The surface this nanobody covered on MobA, a molybdopterin-guanine dinucleotide biosynthesis protein from Actinomycetota, was mostly helical and rich in acidic side chains, with a small hydrophobic patch and a pair of arginines to one side. All structures and outcomes here were computed, and none was measured by experiment.

Target: METWIDELAGALGEEPLLPEEVDTLLGTARDVAHRVERRITPLSTFLLGAAVGRREAAGTGRAEALAETLDTLRDKLPETPAG

Starting nanobody: QVQLQESGGGLVQPGGSLRLSCAASGFTFNDYRMSWVRQAPGEGREWVSSIYAVLGLTYYADSVKGRFTIARDNVKNTLYLLMDSLKSDDTAVYYCARTRGSSGEPISWGQGTQVTVSS

Backbone model:
Amino acid sequence: METWIDELAGALGEEPLLPEEVDTLLGTARDVAHRVERRITPLSTFLLGAAVGRREAAGTGRAEALAETLDTLRDKLPETPAG
Amino acid sequence: QVQLQESGGGLVQPGGSLRLSCAASGFTFNDYRMSWVRQAPGEGREWVSSIYAVLGLTYYADSVKGRFTIARDNVKNTLYLLMDSLKSDDTAVYYCARTRGSSGEPISWGQGTQVTVSS
């Protein structure tokens, strides 16, 4: 639930997710689940988070860091599976 | 098969405007950062603008910032470049490129559309 995820962000010392970030992340996660495999979804989001954090620590703004890493993930997705 | 087809180029006077389009097919358009790259006669290719696959982020070369606008329509699988206040220095073949998110390197190109700015 979104309230729980905000509480988690606080406990981890992270900023809450913005609504557009939630929409983009959930859409990407759904595509990983459907085009790769459901069990890979949480693994891919962990890798994404680590990559975003590294870029932010190097001085990249959050929106840019997220967009760059999501672009990278998305260009690696297999095309929609045939039938 | 990946296909990128540019259109909308032409001859225009300095100060004029053009809208370039790029119809994309053969890949999941929504997954890719897209770019416009141009090549003037006798020159190498020059990056013009990019639009990221997500979050609506756009970037421009300094030479076009404030005059050009990149846009994408993910329903129609079409990339646009709106060019205003055109100068003679903008004369070039304009290419649509599908670019790799991890490196920004172009991995697919269109055939290009000619833009000529002359009085």

Numbering is sequential along each chain and follows no antibody scheme. Mutations are always in the binder, and MobA residues are marked as target.

### Mutant 1: T28D/N30S/A53G/G101F

T28 hydrogen-bonded to target E79, and N30 grazed target R74. Backbone hydrogen bonds linked A53 to target D71 and G101 to target T72 and D75. With these mutations, the modelled complex seemed far more loosely bound. No reliable pose emerged, so no one mutation can be blamed, though an aspartate beside target E79 may have been repelled.

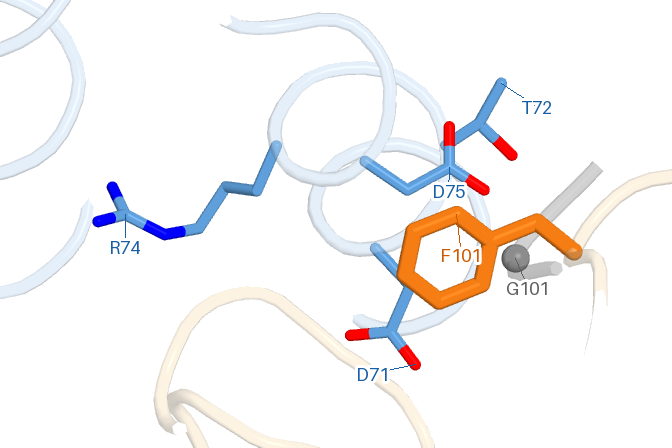
G101F laid onto the earlier pose near target D71, T72, R74 and D75, with the old side chain gray, the new one orange and target residues blue. Dashes in these pictures mark polar contacts in a single prediction; the text counts only contacts that most of the models share.

### Mutant 2: G101S

G101, in CDR3, met target T72 and D75 through its backbone. Once G101S was introduced, the predicted interaction weakened. The binder could not be placed with confidence, but the loop may need glycine's flexibility or small size to approach this helix.

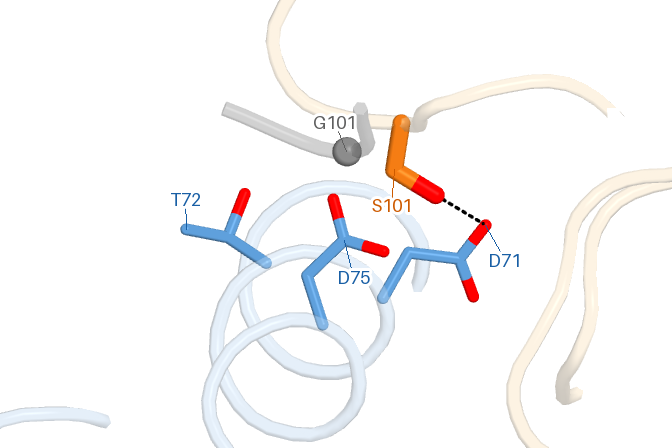
G101S with target D71, T72 and D75.

### Mutant 3: L57P

L57, in CDR2, rested against target E64 and A67. Variant L57P gave a predicted loss in affinity. Its pose was uncertain; proline lacks leucine's reach and restricts the backbone, either of which could have unsettled CDR2.

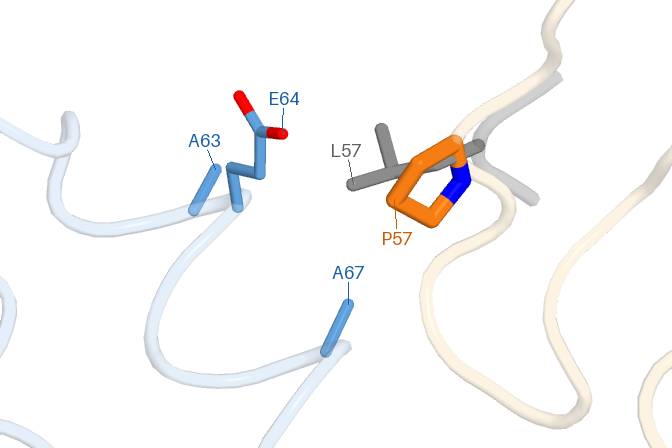
L57P with target A63, E64 and A67.

### Mutant 4: Y32E

Y32, in CDR1, lay against target D75. Following Y32E, the complex showed severely impaired binding in the model. There was no dependable pose to inspect, but replacing an aromatic ring with a carboxylate next to an aspartate probably traded packing for repulsion.

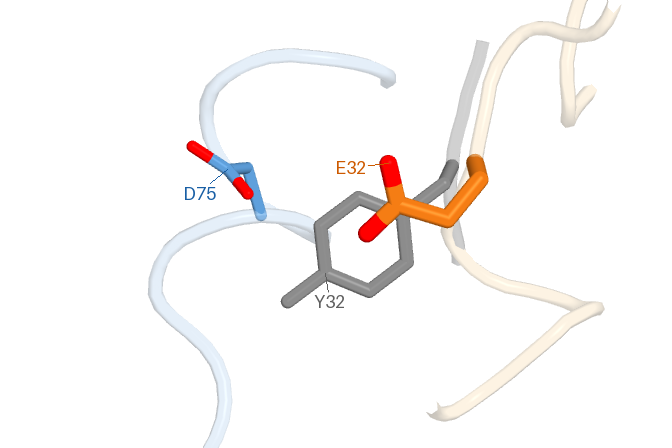
Y32E with target D75.

### Mutant 5: T28D/F29L/D31Y/L55G

T28 hydrogen-bonded to target E79, F29 had no steady contact, D31 formed salt bridges with target R35 and R74, and L55 touched target E20, L66 and A67. With this set, the modelled complex seemed much more loosely bound. No clear pose remained. Removing both the charge at 31 and the hydrophobic side chain at 55 could have undermined separate parts of the interface.

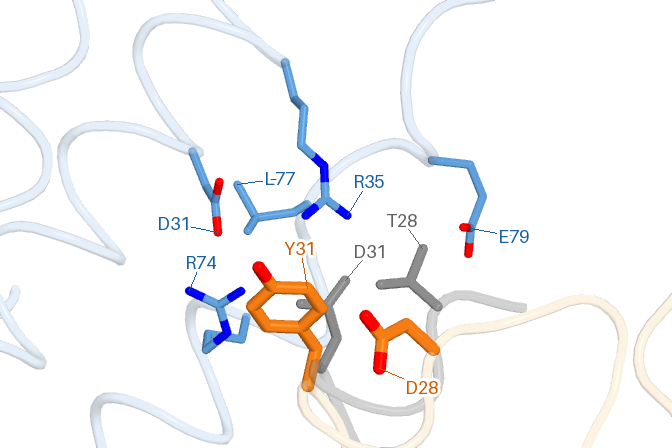
Binder D31Y and T28D laid onto the earlier pose, with the target's own D31, R35, R74, L77 and E79.

### Mutant 6: D31I

Here D31, the partner of target R35 and R74, changed alone. Once isoleucine was introduced, the predicted interaction weakened sharply. The pose was unresolved, but a hydrocarbon side chain cannot form salt bridges, which suggests that the charge pairing mattered.

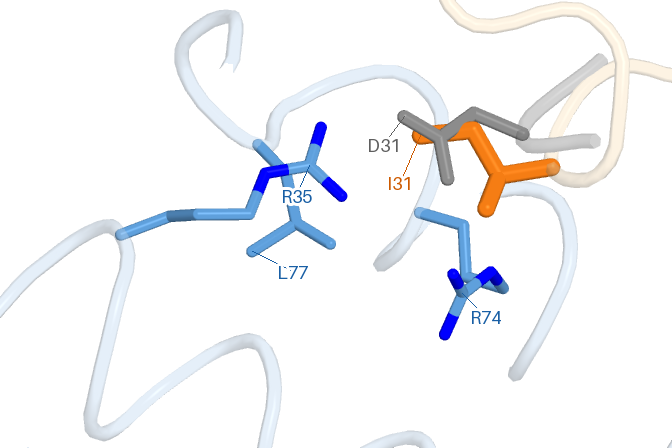
D31I laid onto the earlier pose near target R35, R74 and L77.

### Mutant 7: Y52E/L55A/Y59Q/R100S

Y52 covered target A67, E68 and D71, L55 sat on the hydrophobic patch, Y59 touched target E64, and R100 lay near the like-charged target K76. This variant gave a large computed loss in affinity. It had no trustworthy pose. Glutamate among the target's acids and a shortened side chain at 55 are both plausible causes.

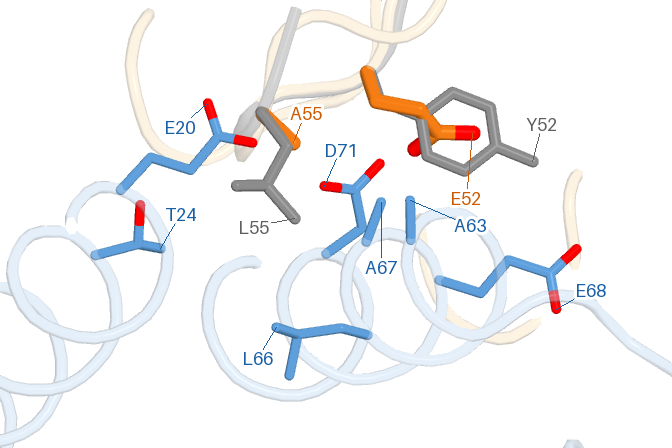
Y52E and L55A laid onto the earlier pose near target E20, T24, L66, A67, E68 and D71.

### Mutant 8: Y52N

In the still unchanged starting design, Y52 lay across target A67, E68 and D71 and hydrogen-bonded to that glutamate. Following Y52N, the complex showed improved predicted binding, and this became the working design.

N52 still touched target A67 and D71 and now hydrogen-bonded to the latter. Its neighbours also shifted: V54 exchanged target A67 for R74, and L55 gained target T24 and L70. The smaller residue probably let the hydrophobic tip of CDR2 settle more closely against the helices.

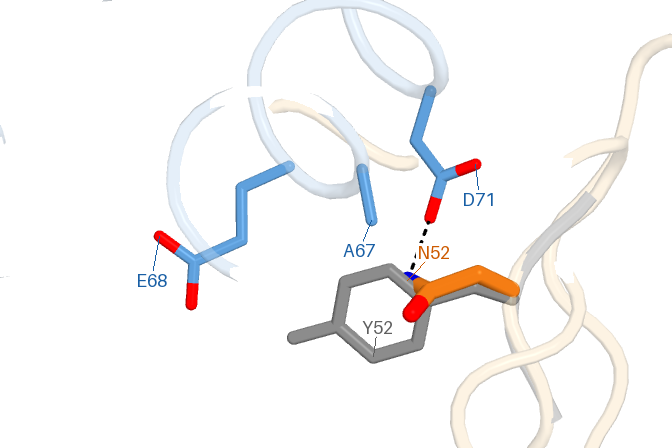
Y52N with target A67, E68 and D71.

### Mutant 9: N52T/L57Y/G104K/P106F

N52 contacted target A67 and D71, and L57 contacted target A63, E64 and A67. G104 and P106 had no steady partners. With these mutations, the modelled complex seemed more tightly bound, and all four were carried forward.

K104 and the unchanged R33 both gained salt bridges to target E68, and Y59 gained a hydrogen bond to target E64. T52 kept the packing without the hydrogen bond, Y57 touched target A63 and E64, and F106 found no lasting contact. In CDR1, Y32 left target D75. Adding positive charge against an acidic helix is an attractive explanation, although this mutant did not isolate it.

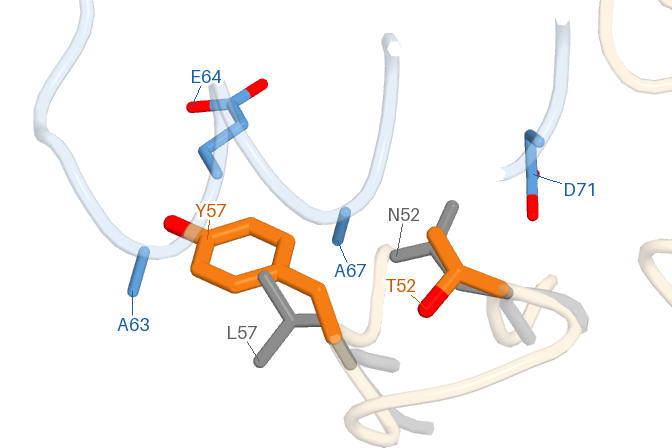
L57Y and N52T with target A63, E64, A67 and D71.

### Mutant 10: Y32M/T52Y

Y32 now hydrogen-bonded to target E79, while T52 sat against target A67 and D71. Once this pair was introduced, the predicted interaction weakened greatly. No convincing pose was found. Methionine lacks the tyrosine hydroxyl, and restored bulk at 52 may have displaced CDR2.

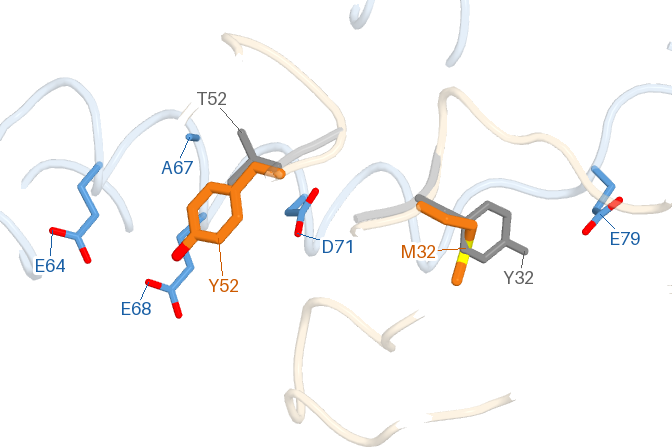
T52Y and Y32M with target E64, A67, E68, D71 and E79.

### Mutant 11: G101T/K104G

G101 only brushed target D71, T72 and D75, and K104 paired with target E68. Variant G101T/K104G gave a predicted loss in affinity. T101 made hydrogen bonds to target D71 and D75, but the K104 salt bridge disappeared, as did one between R100 and target D75. The new bonds apparently did not make up for the lost charge pairs and glycine.

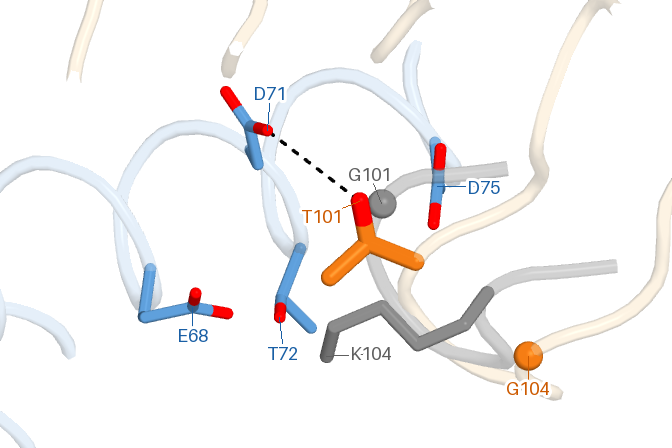
G101T and K104G with target E68, D71, T72 and D75.

### Mutant 12: T52Y/V54Q

T52 touched target A67 and D71, and V54 nestled against target T24, L70 and R74. Following these mutations, computed binding was badly impaired. Y52 reached target E68, but R33 lost its salt bridge to that residue, and Q54 lost contact with target L70. Crowding at 52 and a polar group on the hydrophobic patch may both have contributed.

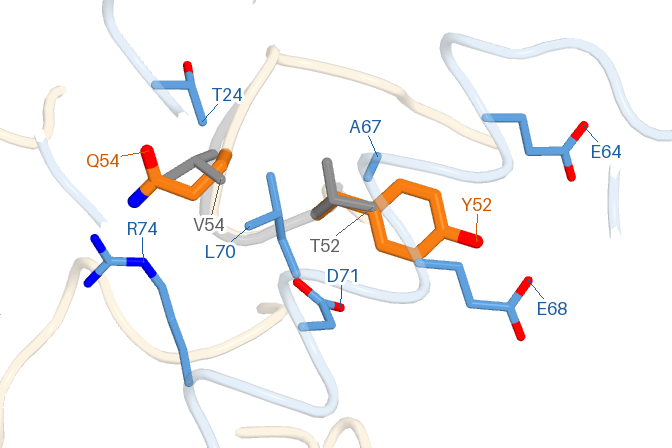
V54Q and T52Y with target T24, A67, E68, L70, D71 and R74.

### Mutant 13: D31Y/G101R

D31 bridged target R35 and R74, close to the like-charged target E79, while G101 lay lightly on the acidic helix. With D31Y/G101R, the modelled complex seemed far more loosely bound. Y31 hydrogen-bonded to target R35, and R101 spread over target D71, R74 and D75. These contacts were probably poor substitutes for the aspartate's salt bridges.

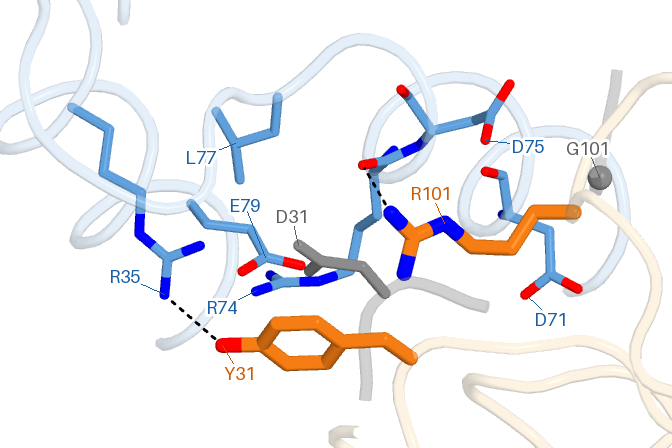
D31Y and G101R with target R35, D71, R74, D75 and E79.

### Mutant 14: T52Y/Y57L

This pair restored two starting residues, replacing T52 on target A67 and D71 and Y57 on target A63 and E64. Once both were introduced, the predicted interaction weakened markedly. Y52 regained its hydrogen bond to target E68, but V54 came off target R74 and L55 off target L70. That partly reversed the shift seen with Y52N, again suggesting that tyrosine held the loop tip away.

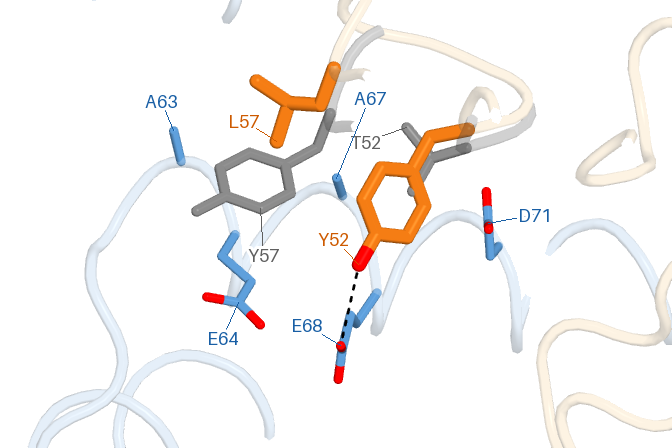
T52Y and Y57L with target A63, E64, A67, E68 and D71.

### Mutant 15: G101K

G101 made only glancing contact with target D71, T72 and D75. Variant G101K gave a computed loss in affinity. K101 formed a salt bridge with target E68, but K104 lost its own, and the new lysine also sat near target R55. The extra charge seems to have competed for a partner that was already taken.

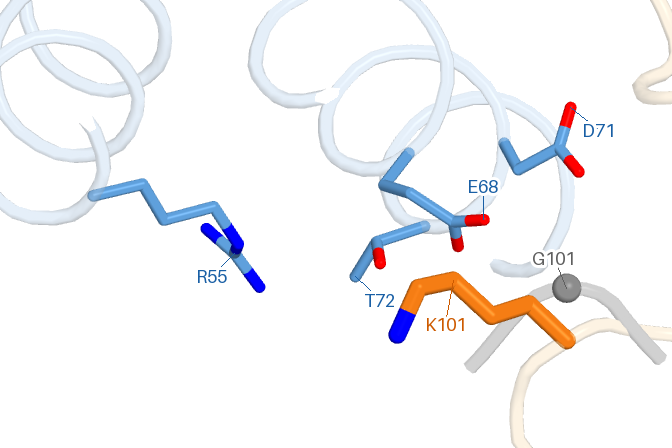
G101K with target R55, E68, D71 and T72.

### Mutant 16: N30D/T52N

N30 had a backbone hydrogen bond to target R74, and T52 rested on target A67 and D71. Following N30D/T52N, the complex showed impaired predicted binding. D30 kept the backbone bond and N52 added hydrogen bonds to target E68 and D71, while Y59 lost its bond to target E64. These contacts do not clearly explain the result.

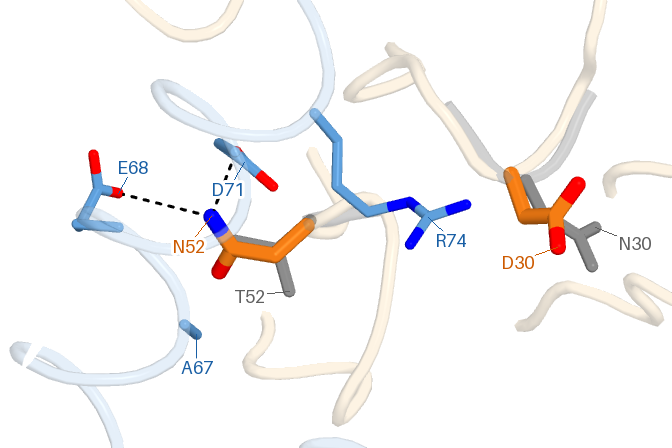
T52N and N30D with target A67, E68, D71 and R74.

### Mutant 17: D31Y

D31, still paired with target R35 and R74, was the only residue changed. With D31Y, the modelled complex seemed much more loosely bound. The ring lay against target R35, R74 and E79, with a hydrogen bond to the first, but the salt bridges were gone, along with the backbone bond from N30 to target R74. As with isoleucine, a neutral residue apparently could not replace the charge.

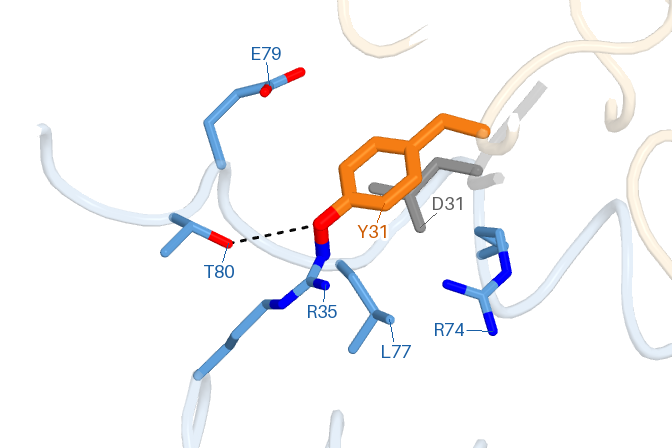
D31Y with target R35, R74, L77, E79 and T80.

### Mutant 18: G56P/T99V

Neither G56 in CDR2 nor T99 in CDR3 touched the target consistently. Once G56P/T99V was introduced, the predicted interaction strengthened, and both mutations were kept.

The new residues made no steady contacts either. However, L55 gained target E21 in place of A67, and G101 and S102 gained backbone hydrogen bonds to target D75, although R100 lost its salt bridge there. The effect was probably indirect, with proline stiffening CDR2, valine repositioning CDR3, or both.

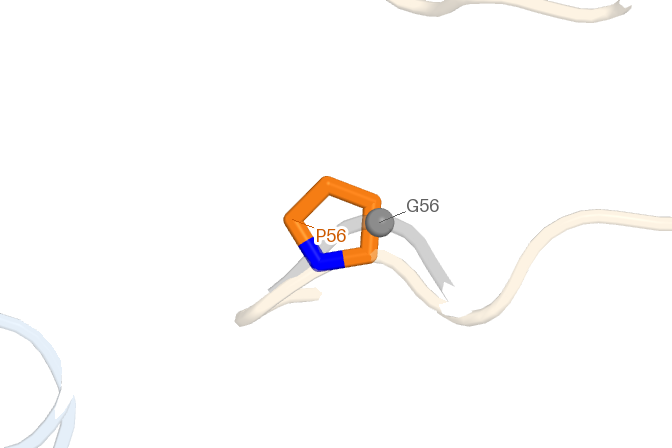
G56P, with no target residue close enough to be drawn.

### What the predictions favor

Mutant 18 was the best design overall, predicted to bind far better than the start. It carried Y52T, G56P, L57Y, T99V, G104K and P106F.

Final nanobody: QVQLQESGGGLVQPGGSLRLSCAASGFTFNDYRMSWVRQAPGEGREWVSSITAVLPYTYYADSVKGRFTIARDNVKNTLYLLMDSLKSDDTAVYYCARVRGSSKEFISWGQGTQVTVSS

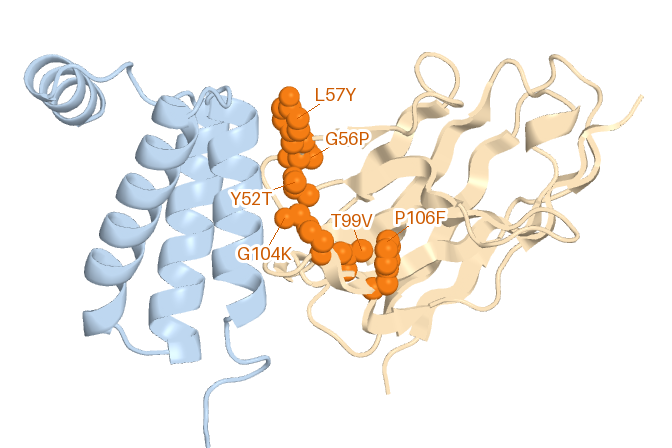
The whole final complex, with the target pale blue, the binder pale orange and side chains that differ from the start as orange spheres.

The predictions favor charges matched to their local partners. The clearest case is aspartate at binder position 31, facing target R35 and R74. On the acidic helix, binder R33 pairs with target E68 and D71, and binder K104 with target E68.

In CDR2, they favor a compact polar residue such as threonine at 52, with hydrophobic V54 and L55 covering the patch around target T24, L66 and L70. Tyrosines at 57 and 59 cover target E64, while Y32 and the backbone of G101 and S102 meet target D75. P56, Y57, V99 and F106 arrived only in combinations, so their individual value is unknown.

The changes to avoid are neutral residues at 31, glutamate at 32, tyrosine at 52 and proline at 57. Position 101 is best left as glycine, since every mutant that replaced it had weaker predicted binding, even when the new side chain added contacts.